Scientist: The target is a BrnT family toxin from an unclassified Sphingobium: MRIEYDPSKRQKTLDARGLDFESIVMMFDRFHLIRTDERKDYGEVRYIMLGLLDERPVICVWTPRGDAIRVISMRIADDDEREIYWRELDRSR

The starting design is an 88-residue minibinder: QSRYDDVVVDTDALRLRIVREDGEYVARIRVRIDPTRVTTSLVVVDDDDPLRPALRAYDIFARDRLRASGSPDGDAAIEAFEAVVNRR

Here is the predicted structure of the unmutated complex.
Amino acid sequence: MRIEYDPSKRQKTLDARGLDFESIVMMFDRFHLIRTDERKDYGEVRYIMLGLLDERPVICVWTPRGDAIRVISMRIADDDEREIYWRELDRSR
Amino acid sequence: QSRYDDVVVDTDALRLRIVREDGEYVARIRVRIDPTRVTTSLVVVDDDDPLRPALRAYDIFARDRLRASGSPDGDAAIEAFEAVVNRR
């Protein structure tokens, strides 16, 4: 899987939040929830992923680009999102 | 309430289940490389077609992992999914 992104945005996110866009590949190997947003015309299909990095729930926004994915943003999940992650993981077992 | 629950692919290496939750189709995808490497994905798509979330989730998470496994179970799972796609 190839990962694309704006290099400046990747660096800003890494510096400000300690989250590396390249780490999205590890999120796909753990339990994760993904939602599409097809209710608005963004000019592209976008996905919002609630997954896990370093044992912490993380929100990542990304979009498909051929055989690659483009990472748009990454942030630590808020309290409500964290609750959803652990609840759905527990229900998935 | 509306209930929709269909297991579209059910093999050792890949289980794909589509449910309707809160007015949306949710694809629940379990990829099992071996007993210790099991990954579950939930993909929510607001779509009229119940298979579209499954197709998207398979393309994103399952195909490359199943091919990389190199196992007959992975090959069987890929063929089972492709049979579902080809019926459409």

Where do they meet?

Colleague: The binder's fourth strand pairs, backbone to backbone, with the target strand running from His32 to Thr36. Beside it, the binder's first helix covers target Phe28, Ile34, Tyr47 and Trp62, and its Arg65 forms a salt bridge with target Asp29. All structures and outcomes here are computed, with nothing measured in an experiment.

Scientist: Taking the best design so far as each step's parent, what does T39I+D46P+S71D do?

Colleague: Predicted binding is much stronger, and this becomes the parent. On the pairing strand, Ile39 still rests against target Asp29 but gives up threonine's hydrogen bond to its backbone. In the loops, Pro46 only grazes target Thr36 and Glu38, as aspartate does, and position 71 makes no lasting contact. Binder Arg56 loses target Tyr47. Removing a negative charge near Glu38 may help, but the contacts don't explain so large a gain.

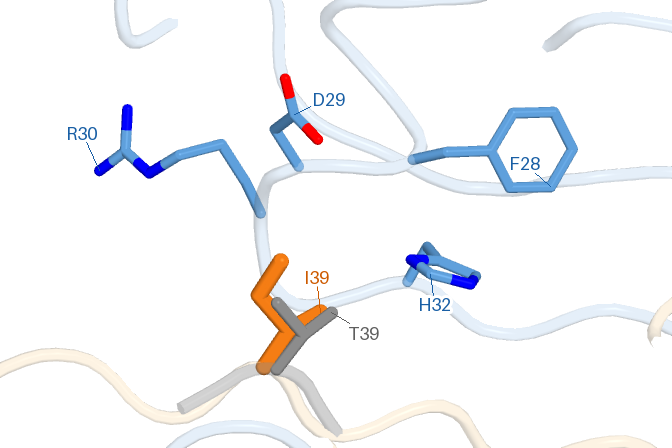
T39I beside target Asp29 and Arg30, with the old side chain gray, the new one orange and target residues blue. The close-ups each come from a single predicted structure, whose polar contacts are dashed; only those that persist from model to model count as bonds in the text.

Scientist: What about V44T+P50A+D64E?

Colleague: The modelled interface improves greatly, so all three swaps carry forward. In the helix, Ala50 gains a backbone hydrogen bond to target Tyr47, while the longer Glu64 reaches target Met1, lying against it and hydrogen-bonding to its backbone. Thr44 stays paired with target Ile34 but loses contact with target Arg35. Binder Ile33, Ile39 and Val45 also pick up target Asp29, Arg30 and Thr36, respectively. The new helix anchors plausibly contribute, though no swap is isolated.

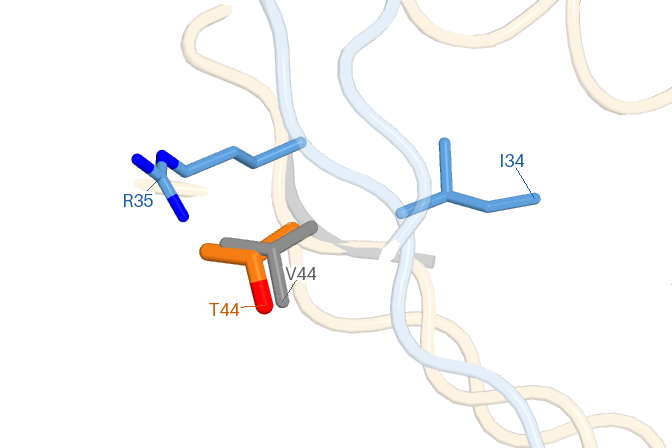
V44T with target Ile34 and Arg35.

Scientist: And S41K+A57H+R65V?

Colleague: Predicted binding is far weaker, and the variant cannot be placed reliably on the target. In the parent, Ser41 hydrogen-bonds to target His32, Ala57 sits against target Trp62, and Arg65 pairs with target Asp29. Larger side chains at 41 and 57 may crowd the interface, and valine cannot make the salt bridge.

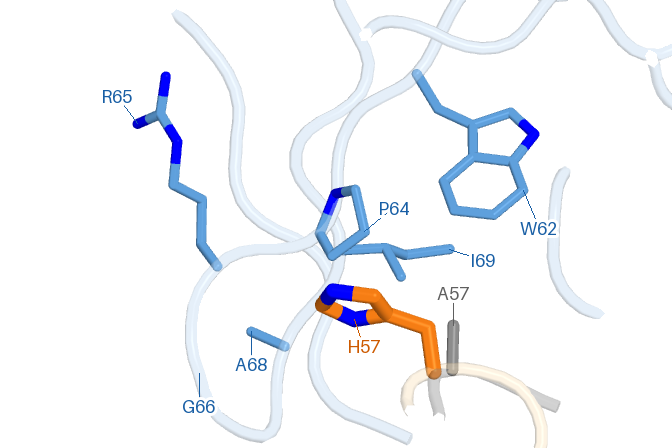
A57H laid onto the parent's pose, near target Trp62, Pro64 and Ile69.

Scientist: How does R28Y+V45A+E64L fare?

Colleague: It is predicted to destabilize the complex severely. Ala45 hardly reaches target Thr36, and Leu64 touches target Met1 but has no side-chain group to hydrogen-bond with it. Binder Ile33 also leaves target Asp29. Position 28, on the binder's third strand, has no stable contact either way, so the losses elsewhere are likelier causes.

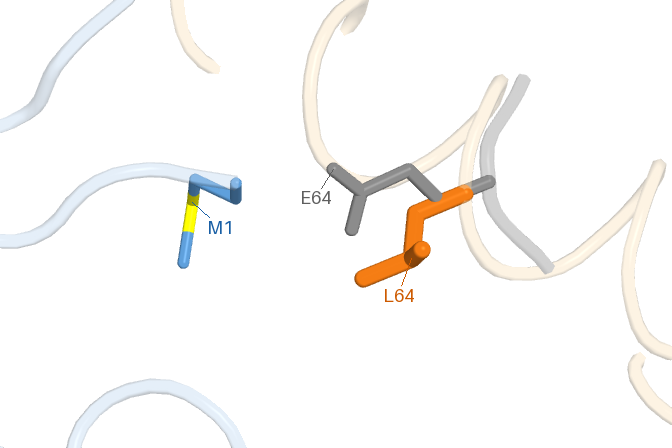
E64L next to target Met1.

Scientist: What happens with V43T alone?

Colleague: Predicted binding is essentially unchanged, and the parent stays. Threonine has valine's branched shape and leans on target Ile34 likewise, so this strand position seems to tolerate a hydroxyl.

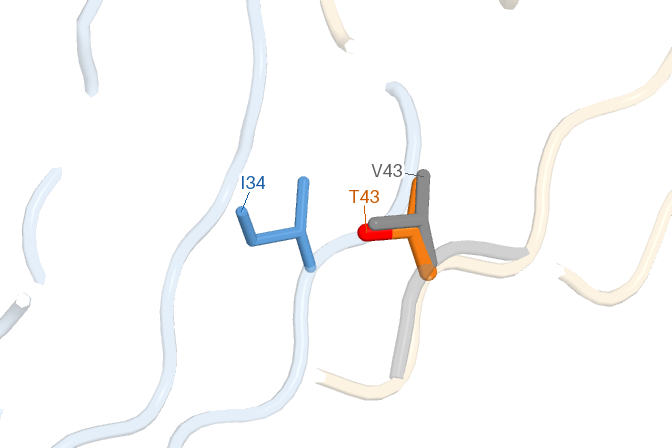
V43T beside target Ile34.

Scientist: And the step V45T+P46D+D71S?

Colleague: The modelled interface deteriorates sharply. Thr45 adds a hydrogen bond to target Thr36, but Asp46 trades proline's contact with that residue for a negative charge near target Glu38. Binder Ile33 and Ile39 lose target Asp29 and Arg30, respectively, while position 71 stays out of contact. Repulsion at 46 is a reasonable suspect.

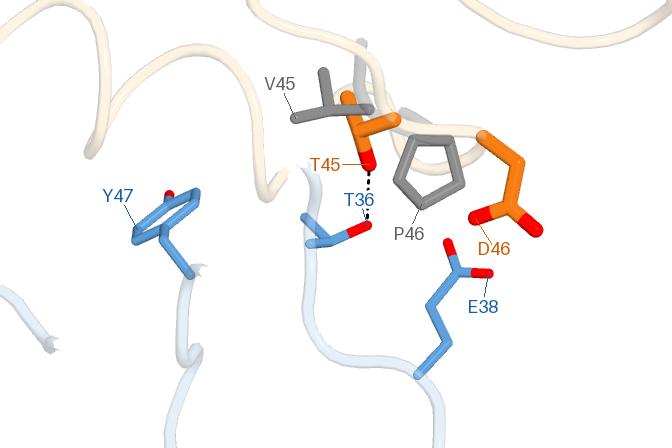
V45T+P46D with target Thr36, Glu38 and Tyr47.

Scientist: What does I60V do?

Colleague: Predicted binding holds about level, and the swap is not kept. The shorter helix residue retains target Met1 and lets go of target Asp67, suggesting that the latter contact adds little.

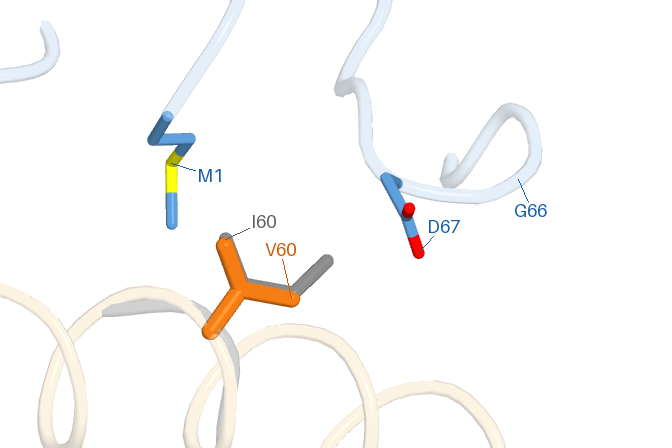
I60V near target Met1 and Asp67.

Scientist: How about I39G+L42F+P46I?

Colleague: Predicted binding is weaker. Phe42 keeps the strand pairing and target Leu33, adding target Phe31 and Ser92. Ile46 reaches target Glu38, and both it and binder Thr44 gain backbone hydrogen bonds to target Thr36. However, Gly39 gives up close contact with target Asp29 and Arg30, binder Val45 loses Thr36, and binder Glu24 nears the like-charged Glu38. These costs, with glycine's flexibility in a strand, may outweigh the additions.

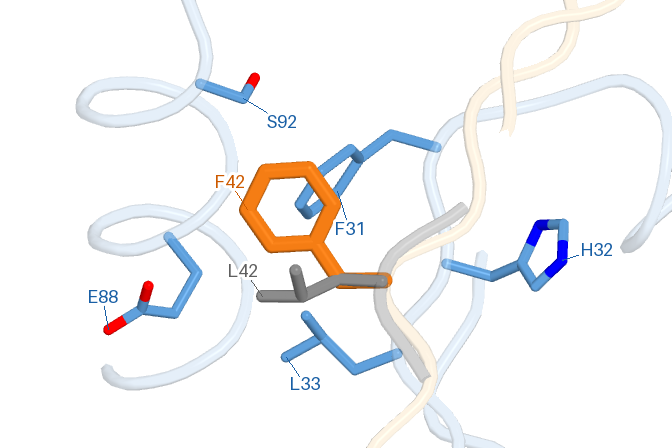
L42F among target Phe31, Leu33 and Ser92.

Scientist: What comes of S41A+V45L+E64M?

Colleague: This step is predicted to destabilize the complex. Leu45 spreads from target Thr36 onto Arg35 and Tyr47. Ala41 and Met64 still touch target His32 and Met1, respectively, but each loses its hydrogen bond. Broader nonpolar contact apparently fails to replace those bonds.

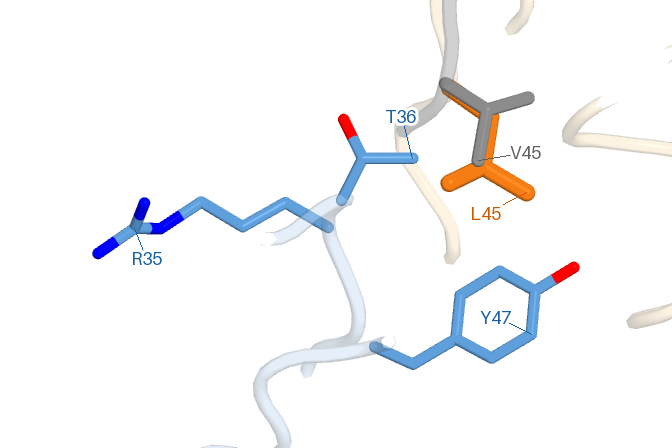
V45L with target Arg35, Thr36 and Tyr47.

Scientist: And S41H+D49W+E64M?

Colleague: Predicted binding is much weaker. His41 retains a hydrogen bond to target His32, and Trp49 in the helix settles against the target's Val45. Yet binder Thr40 loses its backbone pairing with His32, and Met64 again lacks the bond to target Met1. The bulkier residue at 41 may disturb the neighbouring strand pairing.

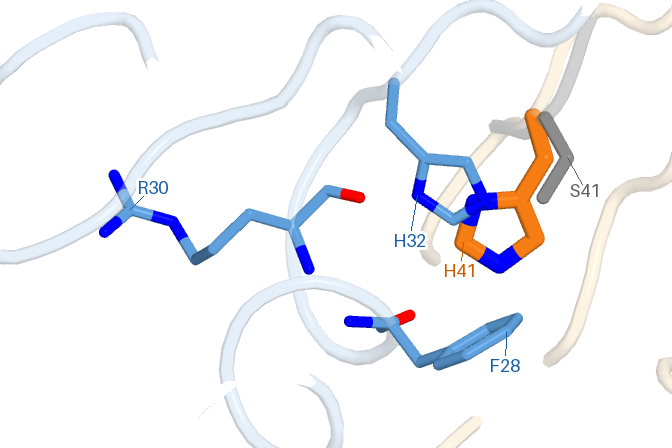
S41H near target Phe28, Arg30 and His32.

Scientist: What is the effect of R30L+I60Q+R65I?

Colleague: The modelled interface deteriorates. Ile65 cannot form the salt bridge to target Asp29, Gln60 keeps target Asp67 but loses Met1, and Leu30 drops a glancing contact with target Ser92. Binder Phe61 gains Met1, while Ile33 and Ile39 lose target Asp29 and Arg30. The missing charge pair may matter, but its share is unresolved.

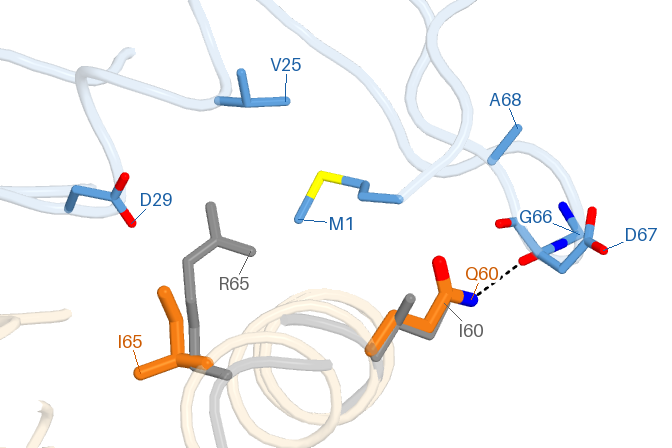
I60Q+R65I with target Met1, Asp29 and Asp67.

Scientist: How does I33S+R37V+P53E do?

Colleague: Predicted binding weakens. On the binder's strands, Ser33 loses isoleucine's contact with target Asp29, Val37 loses arginine's faint one, and Ile39 leaves target Arg30. In the helix, Glu53 lies closer against target Pro64 and Phe61 gains target Met1. Thinner coverage around Asp29 could be responsible, as could binder Glu24 approaching target Glu38.

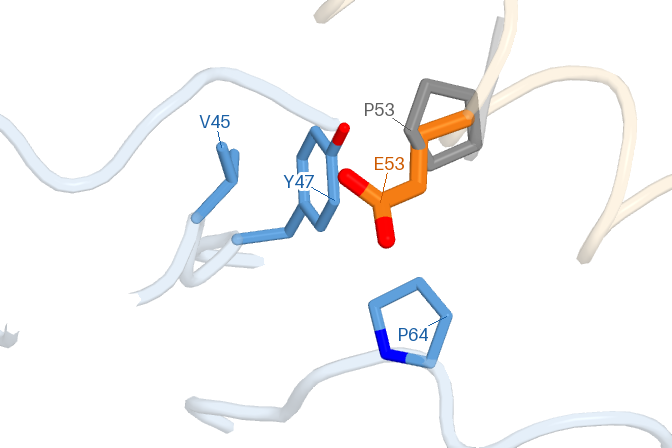
P53E near target Val45, Tyr47 and Pro64.

Scientist: What about Y58L?

Colleague: It is predicted to stabilize the complex, and it becomes the parent. Tyr58 merely brushes target His32, whereas Leu58 nestles from the helix against target Phe28 and Ile34. This lone swap earns the credit, probably because a compact nonpolar side chain fits that hydrophobic patch better. Binder Ile33 loses target Asp29 here too, so that contact appears dispensable.

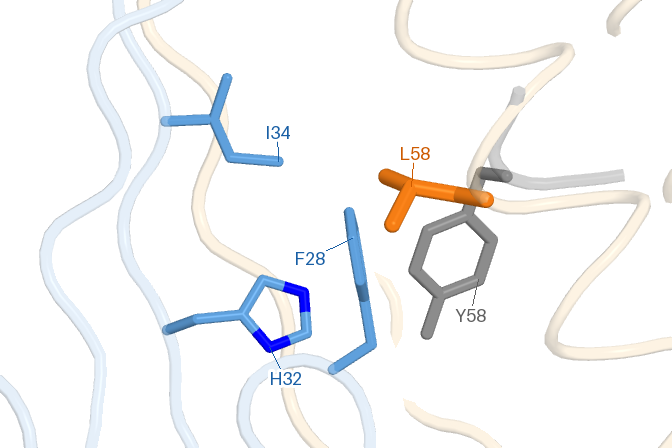
Y58L with target Phe28, His32 and Ile34.

Scientist: And V45T+A54V+F61R?

Colleague: The modelled interface is about as good as before, so the parent stands. Thr45 keeps target Thr36 but loses Arg35. Val54 still touches target Tyr47, exchanging a backbone hydrogen bond to it for contact with target Ile34. Arg61 keeps target Val25 and forms a salt bridge with Asp29, surrendering phenylalanine's contacts with target Met1, Phe28 and Ile69. Gains and losses may cancel. Tolerance of Thr45 here also adds to the earlier suspicion of Asp46.

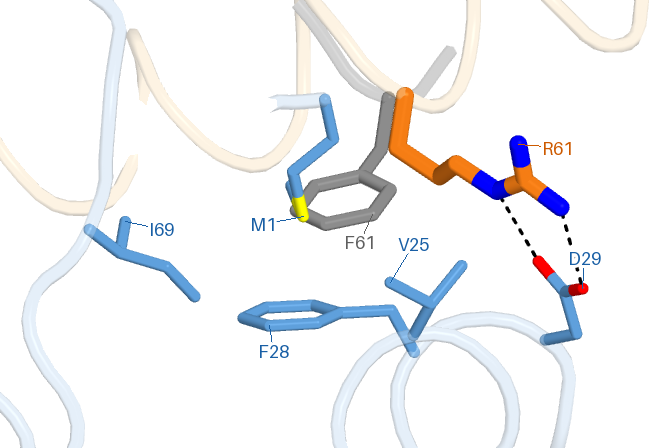
F61R among target Val25, Phe28 and Asp29.

Scientist: What does T44P+D49G+R65M do?

Colleague: It is predicted to destabilize the complex greatly, leaving no trustworthy bound arrangement. The parent's Thr44 pairs with the backbone of target Ile34, and proline, with its constrained ring and no amide hydrogen, may distort that strand. Gly49 replaces a marginal contact residue and could loosen the helix, while Met65 removes the charge facing target Asp29. Any of these could contribute.

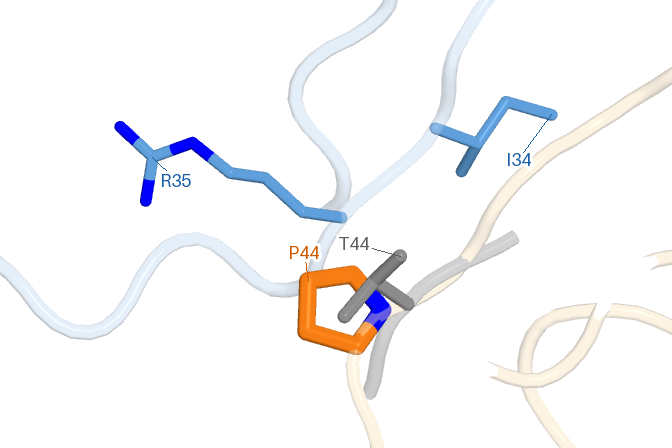
T44P beside target Ile34 and Arg35.

Scientist: And R30K+I39V+V43L?

Colleague: Predicted binding is much the same, and the parent is retained. Like arginine, Lys30 hydrogen-bonds to the backbone of target Ser92. Val39 keeps target Asp29 and adds the target's Arg30, Leu43 stays on target Ile34, and binder Pro53 loses target Tyr47. These conservative swaps seem to preserve the chemistry needed.

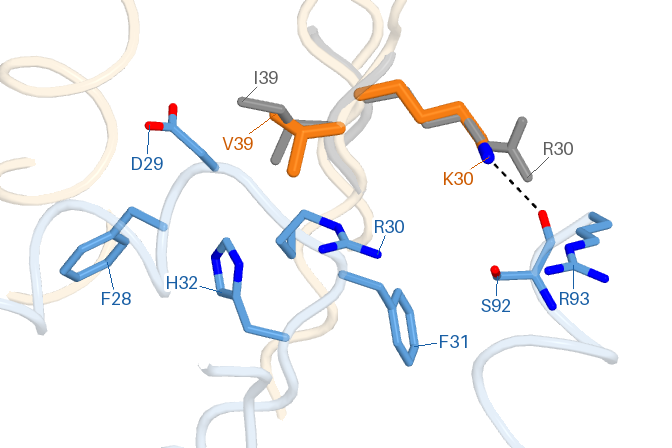
I39V and R30K with target Asp29, Arg30 and Ser92.

Scientist: Which design comes out best overall?

Colleague: The one carrying T39I+V44T+D46P+P50A+Y58L+D64E+S71D, with far stronger predicted binding than the start: QSRYDDVVVDTDALRLRIVREDGEYVARIRVRIDPTRVITSLVTVPDDDALRPALRALDIFARERLRASGDPDGDAAIEAFEAVVNRR

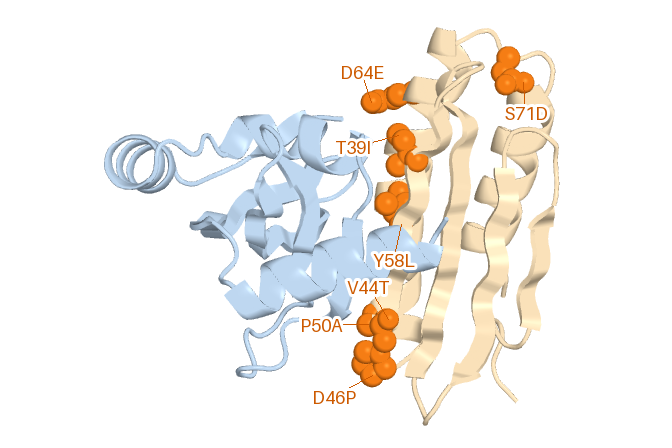
The final complex, with the target pale blue, the binder pale orange and side chains that differ from the start as orange spheres.

Scientist: So what does this target want from a binder?

Colleague: The predictions favor an intact strand at binder positions 40 to 44, paired with target His32 and Ile34. Along it, they favor a branched nonpolar residue at 39, a small hydrogen-bonding serine at 41, and medium-sized side chains at 43 and 45, followed by proline at 46.

On the helix, the clearest preference is Leu58 against target Phe28 and Ile34. The favored design also has Ala50 by target Tyr47, Ala57 against target Trp62, Glu64 bonding to target Met1, and Arg65 paired with target Asp29, though that evidence comes from combined swaps. Binder positions 43 and 60 accept conservative changes.

The predictions argue against proline or glycine within the pairing strand, bulk at 41 or 57, an acid near target Glu38, and nonpolar replacements at 64 or 65, even when other contacts grow.